Client: This target shows a binder a mixed surface: strands with an exposed tyrosine, a valine and threonines, an arginine and a lysine that bring positive charge, and loops where a proline, glycines and bare backbone leave few side chains to grip. How can one small protein satisfy all of that? The target is a cupin type-2 domain-containing protein from leotiomyceta, and the sequence may be only one domain of it. The binder is a 94-residue minibinder.
Target sequence: MPESTIIEGSSNGGNTTSQPTATFTGNVYVDLIHKDDQAAIANVTFTPCARTHWHTHGQGQFLKVVAGAGWICDKGSQPRRIKTGDVIWAPAGTTHWHGADDGSILTHLVVGLGNTTWHDAVTDEEYGNKQ
Starting binder sequence: MSEEEIKKEIEEALRKAKEFYDLLKEVEEAKGDIKRRYEIWKELRKELAEKTGIEVAFDPDTGEFWGIFHLKEGMLILDLDEFMELLEEFLKKQ

Structure prediction before any mutation:
Amino acid sequence: MPESTIIEGSSNGGNTTSQPTATFTGNVYVDLIHKDDQAAIANVTFTPCARTHWHTHGQGQFLKVVAGAGWICDKGSQPRRIKTGDVIWAPAGTTHWHGADDGSILTHLVVGLGNTTWHDAVTDEEYGNKQ
Amino acid sequence: MSEEEIKKEIEEALRKAKEFYDLLKEVEEAKGDIKRRYEIWKELRKELAEKTGIEVAFDPDTGEFWGIFHLKEGMLILDLDEFMELLEEFLKKQ
Repeated sequence: MPESTIIEGSSNGGNTTSQPTATFTGNVYVDLIHKDDQAAIANVTFTPCARTHWHTHGQGQFLKVVAGAGWICDKGSQPRRIKTGDVIWAPAGTTHWHGADDGSILTHLVVGLGNTTWHDAVTDEEYGNKQ
Repeated sequence: MSEEEIKKEIEEALRKAKEFYDLLKEVEEAKGDIKRRYEIWKELRKELAEKTGIEVAFDPDTGEFWGIFHLKEGMLILDLDEFMELLEEFLKKQ
């Protein structure tokens, strides 16, 4: 019988903060909360100008902005501003990037469903389109 | 990194940040005046980072302000109230 897991907010599930570099540009800090075959759940903090590489979640991605402001950009579209309180649902197969504004931090909860396919870094020129 | 090593790293940055206290206080006093906070943030951003290593961040929609301490193993992000409390407690001990 499967059962629910409670992860205490103060313990972060016993996990330490990581600073991945292979799939992010700039300073990004990941506090992993939970990971299994179905989902990865984390709080992610971007410092100003930091962002993900282009990526695709096979079963979708949920984001909740909990602090600051930033941007999200679907491939082929213009960047759109996101701010504290916003919720983003990226359906399965969406390719996008997200990250902090020029001057603000961005902290969001993420729930990534299925596999993540990571693509190229977001260049400074591409990031600059956020105007 | 031990708690003592982290504390020393933060305190060294705070010691260098002393000369910016008046500007930081001015940001605190400018609550609700996003334009005024933006102007001070631009001045602080360059100077504070160069002299102390502390990065300052600013949300132009809300006027929220953060101090970011870049540590050997991670970072500490404080909102303005937390940052001023930490700085003022440190300065009282000097």

Consultant: By dividing the work. In the starting model, binder helix 2 faces the loop around the target's Asp102 and Gly103, strand 1 runs past Pro48, Gly103 and Ser104, and strands 2 and 3 cover the target's strands and Ile105. Everything here, structures and outcomes alike, is computed; no binding has been measured. The starting binder is the first working design, and a mutant replaces it only if it is predicted to bind better.

Client: Take a double mutant in helix 2: tryptophan 41 to phenylalanine, which removes a ring packed on the target's Gly103, and glutamate 43 to leucine, at a position without a lasting target contact. Would that be a step backward for this binder?

Consultant: No, the prediction is more like standing still, and the working design stays. Phe41 still packs on Gly103, and Leu43 finds no stable partner. Probably a smaller aromatic ring is enough to cover a glycine.

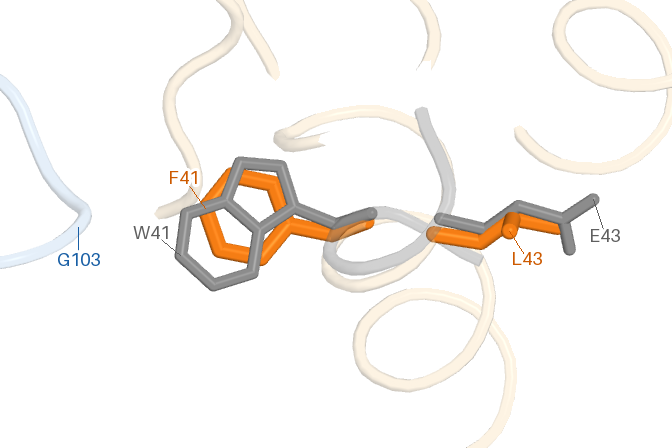
Tryptophan 41 to phenylalanine and glutamate 43 to leucine near the target's Gly103, with old side chains gray, new ones orange and target residues blue. In every panel, a dashed line is a polar contact in that particular model; the text counts only contacts that most of the models share.

Client: Next, glutamate 55 to tyrosine, in strand 1. The glutamate lies against the target's Pro48. Is the mutant worse at binding the target than the working design?

Consultant: Yes, it is predicted to be far worse. The model no longer settles on a trustworthy arrangement, so there are no new contacts to read. Tyrosine lacks glutamate's negative charge, which may matter here, although the contacts show no partner for that charge.

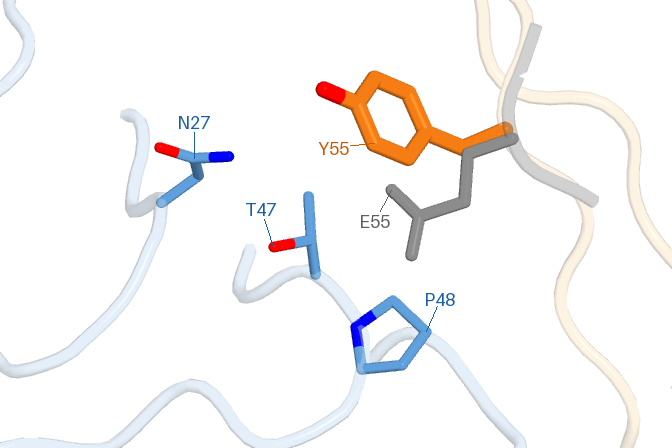
Glutamate 55 to tyrosine, with the target's Asn27, Thr47 and Pro48.

Client: Now a pair of neighbors in strand 1: phenylalanine 58 to leucine and aspartate 59 to valine. Phe58 makes backbone-to-backbone hydrogen bonds with the target's Gly103 and Ser104, and Asp59 forms a salt bridge with its Arg81. Should I expect binding to stay intact, or change?

Consultant: Change, and much for the worse, by the prediction. No reliable pose emerges. Valine cannot form a salt bridge, so losing the charge opposite Arg81 is a plausible cause, but the pair alone cannot say which mutation does the damage.

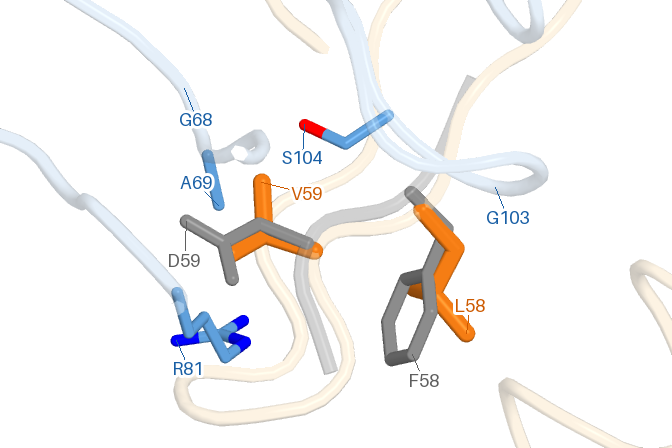
Phenylalanine 58 to leucine and aspartate 59 to valine, with the target's Gly68, Ala69, Arg81, Gly103 and Ser104.

Client: Back to helix 2, with arginine 45 to leucine. The arginine side chain hydrogen-bonds to the backbone of the target's Asp102. Would the mutation compromise the binder's hold?

Consultant: Yes, severely, according to the model, which cannot place the mutant with confidence. Leucine's side chain cannot hydrogen-bond, so the exposed loop backbone probably loses its polar partner.

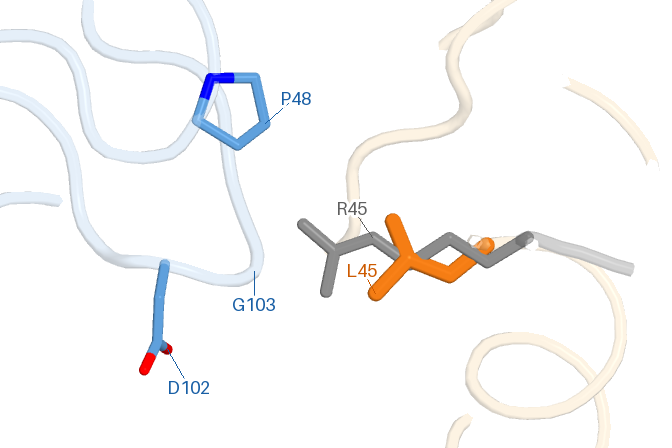
Arginine 45 to leucine, with the target's Pro48, Asp102 and Gly103.

Client: Return to position 55 in strand 1, where the working design still has glutamate against the target's Pro48. Compare the glutamate 55 to arginine mutant with the working design: which binds more tightly?

Consultant: The working design, by a large predicted margin. The arginine version gives no dependable complex. Here the negative charge is not just lost but reversed, which again suggests that charge matters at this position.

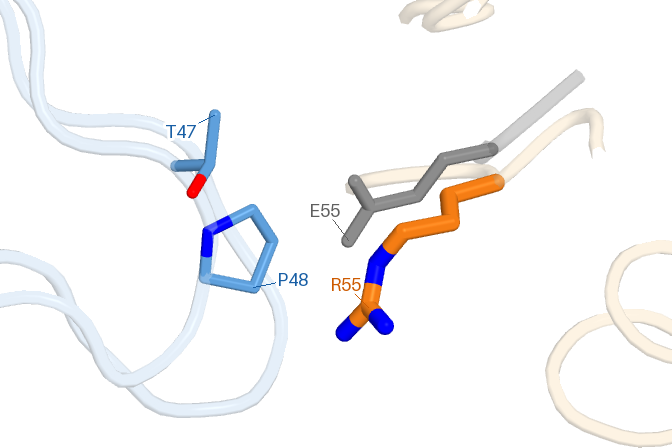
Glutamate 55 to arginine, with the target's Thr47 and Pro48.

Client: Rate this double mutant: aspartate 61 to asparagine, in the loop after strand 1, and histidine 70 to isoleucine, in strand 2. Asp61 has a salt bridge with the target's Arg81, while His70 only grazes Asn27, Tyr29 and Thr47.

Consultant: It hurts, and the predicted loss is large, with no pose worth interpreting. Asparagine is neutral and cannot keep the salt bridge, which may contribute, but the isoleucine could be responsible instead.

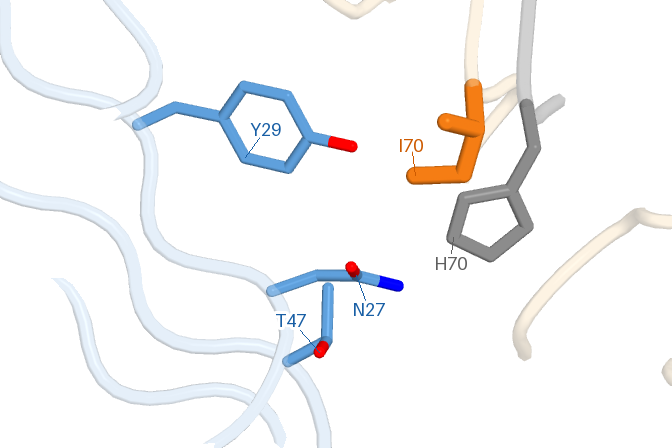
Histidine 70 to isoleucine, with the target's Asn27, Tyr29 and Thr47.

Client: In strand 3, isoleucine 77 to alanine trims a side chain that packs on the target's Ile105. A step backward?

Consultant: Yes, a long one in the prediction: the complex is no longer modelled with confidence. Alanine is much smaller, so it probably leaves the greasy Ile105 poorly covered.

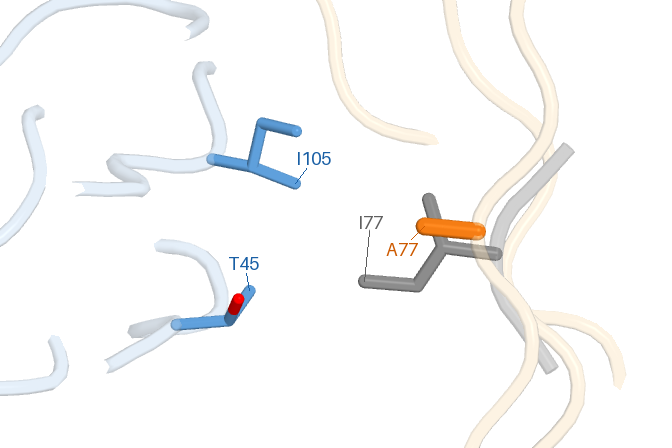
Isoleucine 77 to alanine, with the target's Thr45 and Ile105.

Client: Another pair: aspartate 61 to glutamate in the loop, where the aspartate salt-bridges the target's Arg81, and methionine 75 to phenylalanine in strand 3, where the methionine packs on Tyr29 and Thr45. Is this mutant worse than the working design?

Consultant: No, it is predicted to be equivalent, so neither mutation is carried forward. Glu61 rests against Arg81 without a clear salt bridge, and Phe75 keeps Tyr29 but loses Thr45. Both swaps preserve the general character of the side chain, charge in one case and greasiness in the other, which may be why little changes.

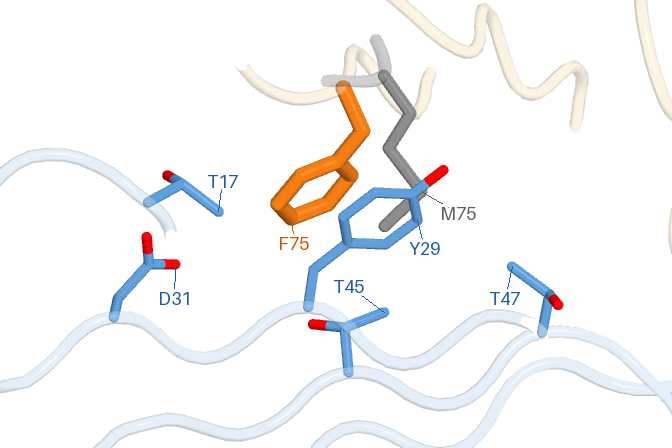
Methionine 75 to phenylalanine, with the target's Thr17, Tyr29, Asp31, Thr45 and Thr47.

Client: Proline 60 to valine, in the same loop. The proline comes only marginally near the target's Arg81 and Asp101. Does binding stay intact, or change?

Consultant: It is expected to stay intact, and the working design is unchanged. Val60 keeps a faint touch on Arg81 and loses the one on Asp101. One small nonpolar side chain replaces another where little contact exists, so there is probably little to lose.

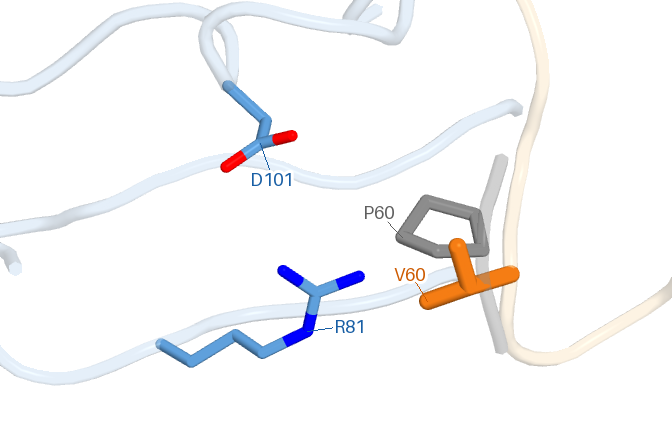
Proline 60 to valine, with the target's Arg81 and Asp101.

Client: Alanine 49 to lysine, in helix 2, at a position with no stable target contact. Would it compromise the hold?

Consultant: Unlikely; the predicted hold stays about the same, and the working design keeps its alanine. Lys49 makes no lasting contact either. The likely reason is simply that this position lies away from the target.

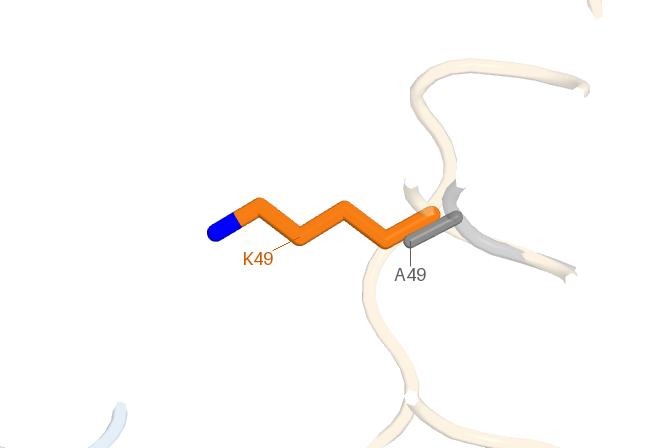
Alanine 49 to lysine, with no target residue close enough to be drawn.

Client: Compare this double mutant with the working design: arginine 45 to methionine, removing the hydrogen bond to Asp102's backbone, and methionine 75 to proline, in strand 3 against the target's Tyr29 and Thr45. Which binds more tightly?

Consultant: The working design, with a large predicted advantage; the mutant's pose cannot be trusted. Methionine cannot replace arginine's hydrogen bond, and proline is a poor fit for most strands, so either change could be at fault.

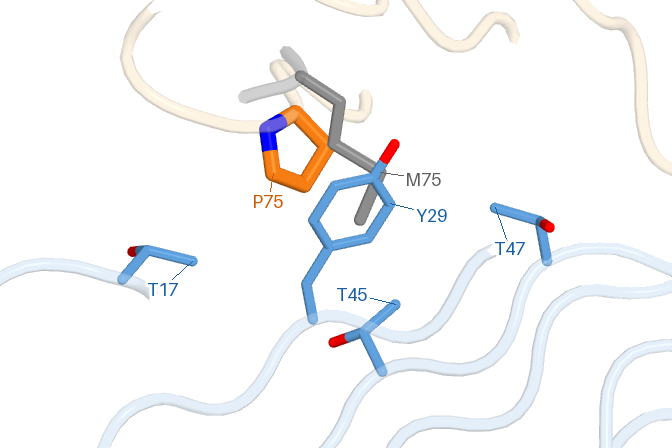
Methionine 75 to proline, with the target's Thr17, Tyr29, Thr45 and Thr47.

Client: Rate glutamate 55 to lysine, again replacing the side chain that packs on the target's Pro48.

Consultant: It hurts, and badly, in the prediction. As with arginine, no convincing complex forms in the model. Lysine also swaps negative charge for positive, so the two results are consistent.

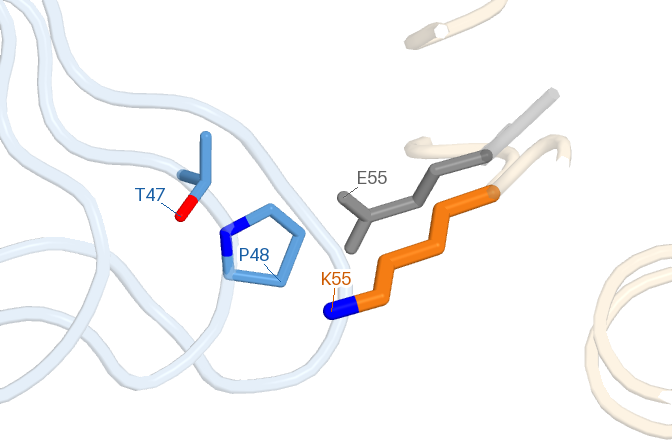
Glutamate 55 to lysine, with the target's Thr47 and Pro48.

Client: Consider arginine 45 to glutamine together with tryptophan 66 to tyrosine. Arg45 holds Asp102's backbone, and Trp66, in strand 2, packs on the target's Gly68 and Ile105. A step backward?

Consultant: Yes, and the predicted drop is large, again without a usable pose. Glutamine is polar but shorter than arginine, and tyrosine is smaller than tryptophan. Either loss could matter, and nothing here separates them.

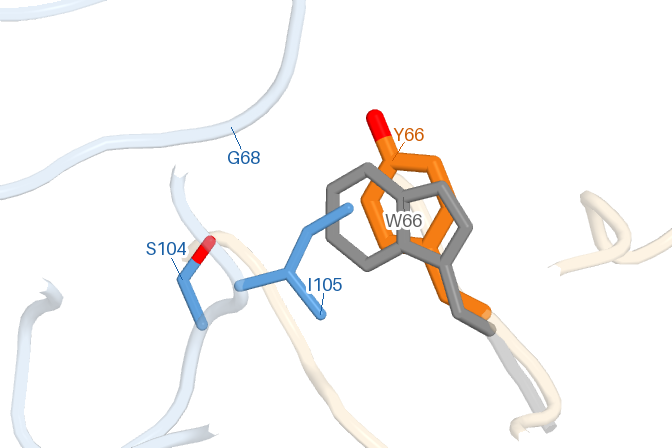
Tryptophan 66 to tyrosine, with the target's Gly68, Ser104 and Ile105.

Client: And arginine 45 to methionine with glutamate 55 to glutamine? The first residue bonds to Asp102's backbone, the second packs on Pro48. Is this mutant worse than the working design?

Consultant: Yes, far worse by prediction, though this time the contacts can be read. Met45 has no stable target contact, while Gln55 still packs on Pro48. Touching the proline is evidently not sufficient; the missing arginine hydrogen bond, the missing glutamate charge, or both may explain the loss.

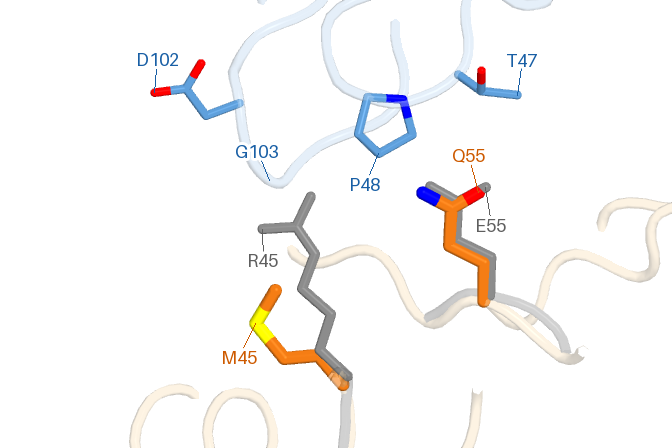
Arginine 45 to methionine and glutamate 55 to glutamine, with the target's Thr47, Pro48, Asp102 and Gly103.

Client: Glutamate 55 to threonine, then, as a single mutation at the Pro48 contact. Does binding stay intact, or change?

Consultant: It changes, much for the worse, in the prediction. Thr55 makes only a marginal touch on Pro48. Threonine is shorter as well as uncharged, so reach and charge may both be missing.

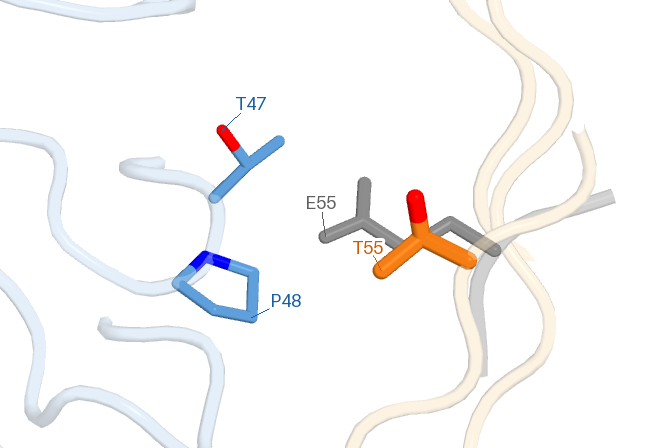
Glutamate 55 to threonine, with the target's Thr47 and Pro48.

Client: Position 61 once more, in the loop: aspartate 61 to tyrosine, giving up the salt bridge with the target's Arg81. Would that compromise the hold?

Consultant: Unlikely; the hold is predicted to tighten, so this mutant becomes the working design. Tyr61 packs on the target's Ala69 and Lys83 and hydrogen-bonds to Arg81. A large aromatic side chain with a polar group can probably do more here than a small charged one.

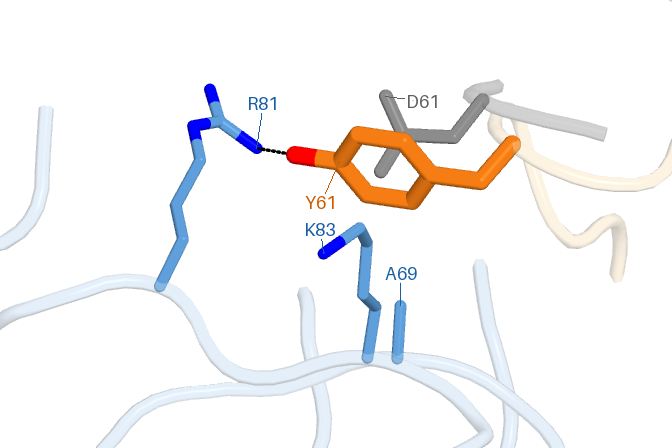
Aspartate 61 to tyrosine, with the target's Ala69, Arg81 and Lys83.

Client: Starting from that Tyr61 design, combine histidine 70 to tyrosine in strand 2 with methionine 75 to phenylalanine in strand 3. His70 has only slight contact with the target's Asn27 and Thr47; Met75 packs on Tyr29 and Thr47. Which binds more tightly?

Consultant: The double mutant, by prediction, and it becomes the working design. Tyr70 now packs firmly on Asn27 and Thr47. Phe75 packs on Gln19, Asn27, Val28, Tyr29 and Thr47, and its backbone hydrogen-bonds to Tyr29. Nearby, Ile68 gains Pro48, and Ile77 packs on Ile105. Two broad aromatic side chains probably cover this patch better, but the credit belongs to the pair.

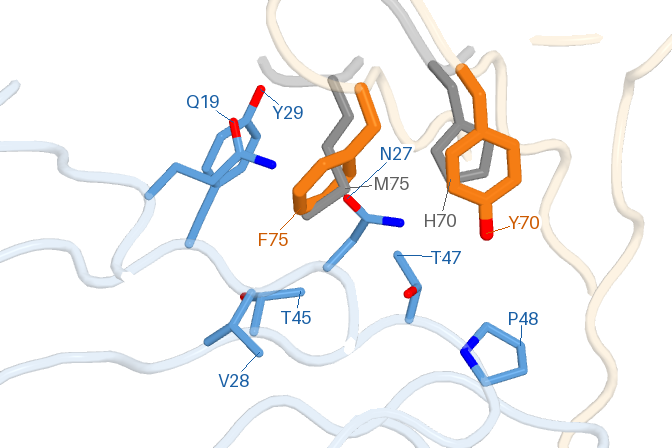
Histidine 70 to tyrosine and methionine 75 to phenylalanine, with the target's Gln19, Asn27, Val28, Tyr29, Thr45, Thr47 and Pro48.

Client: In this updated design, rate phenylalanine 58 to leucine alone. The phenylalanine's contact is a backbone-to-backbone hydrogen bond with the target's Gly103.

Consultant: Neutral, as predicted, so Phe58 stays. Leu58 makes the same backbone bond, which does not depend directly on the side chain. This hints that valine 59 was the costlier half of the earlier pair, though the rest of the design has changed since then.

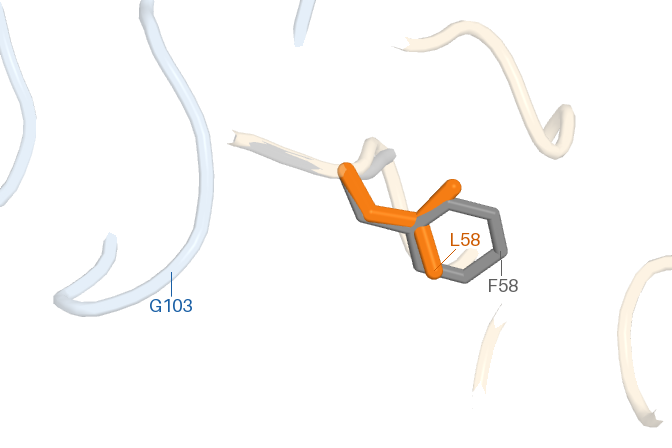
Phenylalanine 58 to leucine, with the target's Gly103.

Client: Arginine 45 to leucine was tried in the starting design. In the current one, the arginine still hydrogen-bonds to Asp102's backbone. Is the same mutation a step backward here?

Consultant: Yes, binding is predicted to worsen, and the arginine stays. Leu45 has no stable target contact, consistent with the loss of a polar partner for the loop. The predicted loss is plain rather than large this time; the improved contacts elsewhere may cushion it.

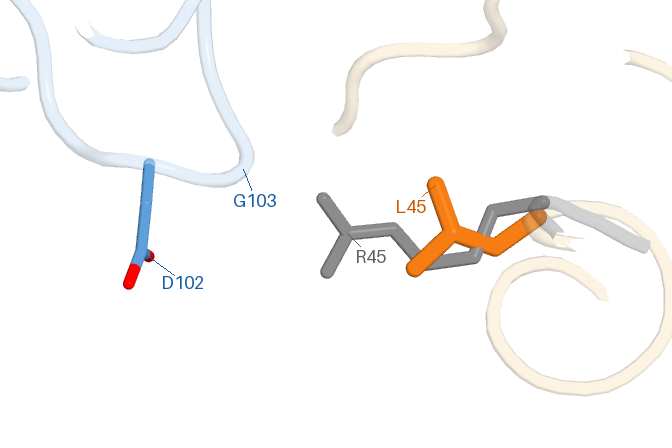
Arginine 45 to leucine, with the target's Asp102 and Gly103.

Client: Which design stands as the overall best?

Consultant: The one carrying aspartate 61 to tyrosine, histidine 70 to tyrosine and methionine 75 to phenylalanine. It is predicted to bind far better than the starting binder, with a confidently modelled interface.
Final binder sequence: MSEEEIKKEIEEALRKAKEFYDLLKEVEEAKGDIKRRYEIWKELRKELAEKTGIEVAFDPYTGEFWGIFYLKEGFLILDLDEFMELLEEFLKKQ

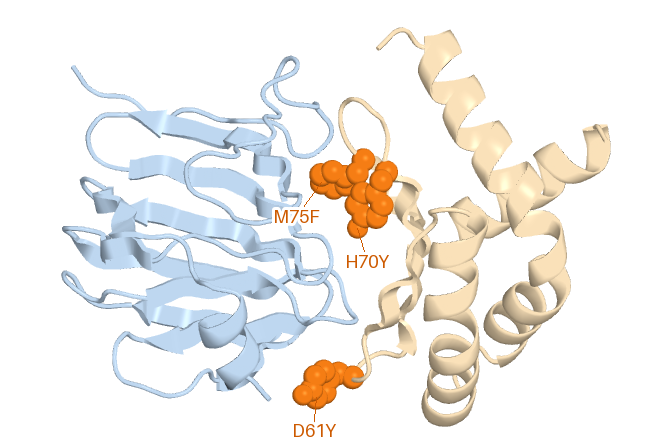
The whole final complex, target pale blue and binder pale orange, with the side chains that differ from the start shown as orange spheres.

Client: So what does this target want from a binder?

Consultant: The predictions favor aromatic side chains over the target's strands. At 61, tyrosine serves Ala69, Arg81 and Lys83 better than aspartate. At 70 and 75, tyrosine and phenylalanine together cover the patch around Asn27, Tyr29 and Thr47; phenylalanine 75 showed no gain when paired with glutamate 61, so its own share is unsettled.

The loop at Asp102 favors an arginine at 45 that can hydrogen-bond to backbone. Leucine alone is predicted to cost binding in both designs tested, and the methionine and glutamine versions fail in combinations. Opposite Pro48, position 55 favors glutamate: tyrosine, arginine, lysine and threonine each do far worse alone. A need for negative charge fits them all, but remains an inference.

Ile105 favors a bulky greasy residue at 77, not alanine. Keeping Trp66 and Asp59 is prudent, though their replacements were tested only alongside other mutations. Positions 49, 58 and 60 tolerate the single changes tried, and phenylalanine seems acceptable at 41. What to avoid, then, is cutting the arginine's polar link, discarding the charge at 55, or shrinking the side chain that covers Ile105.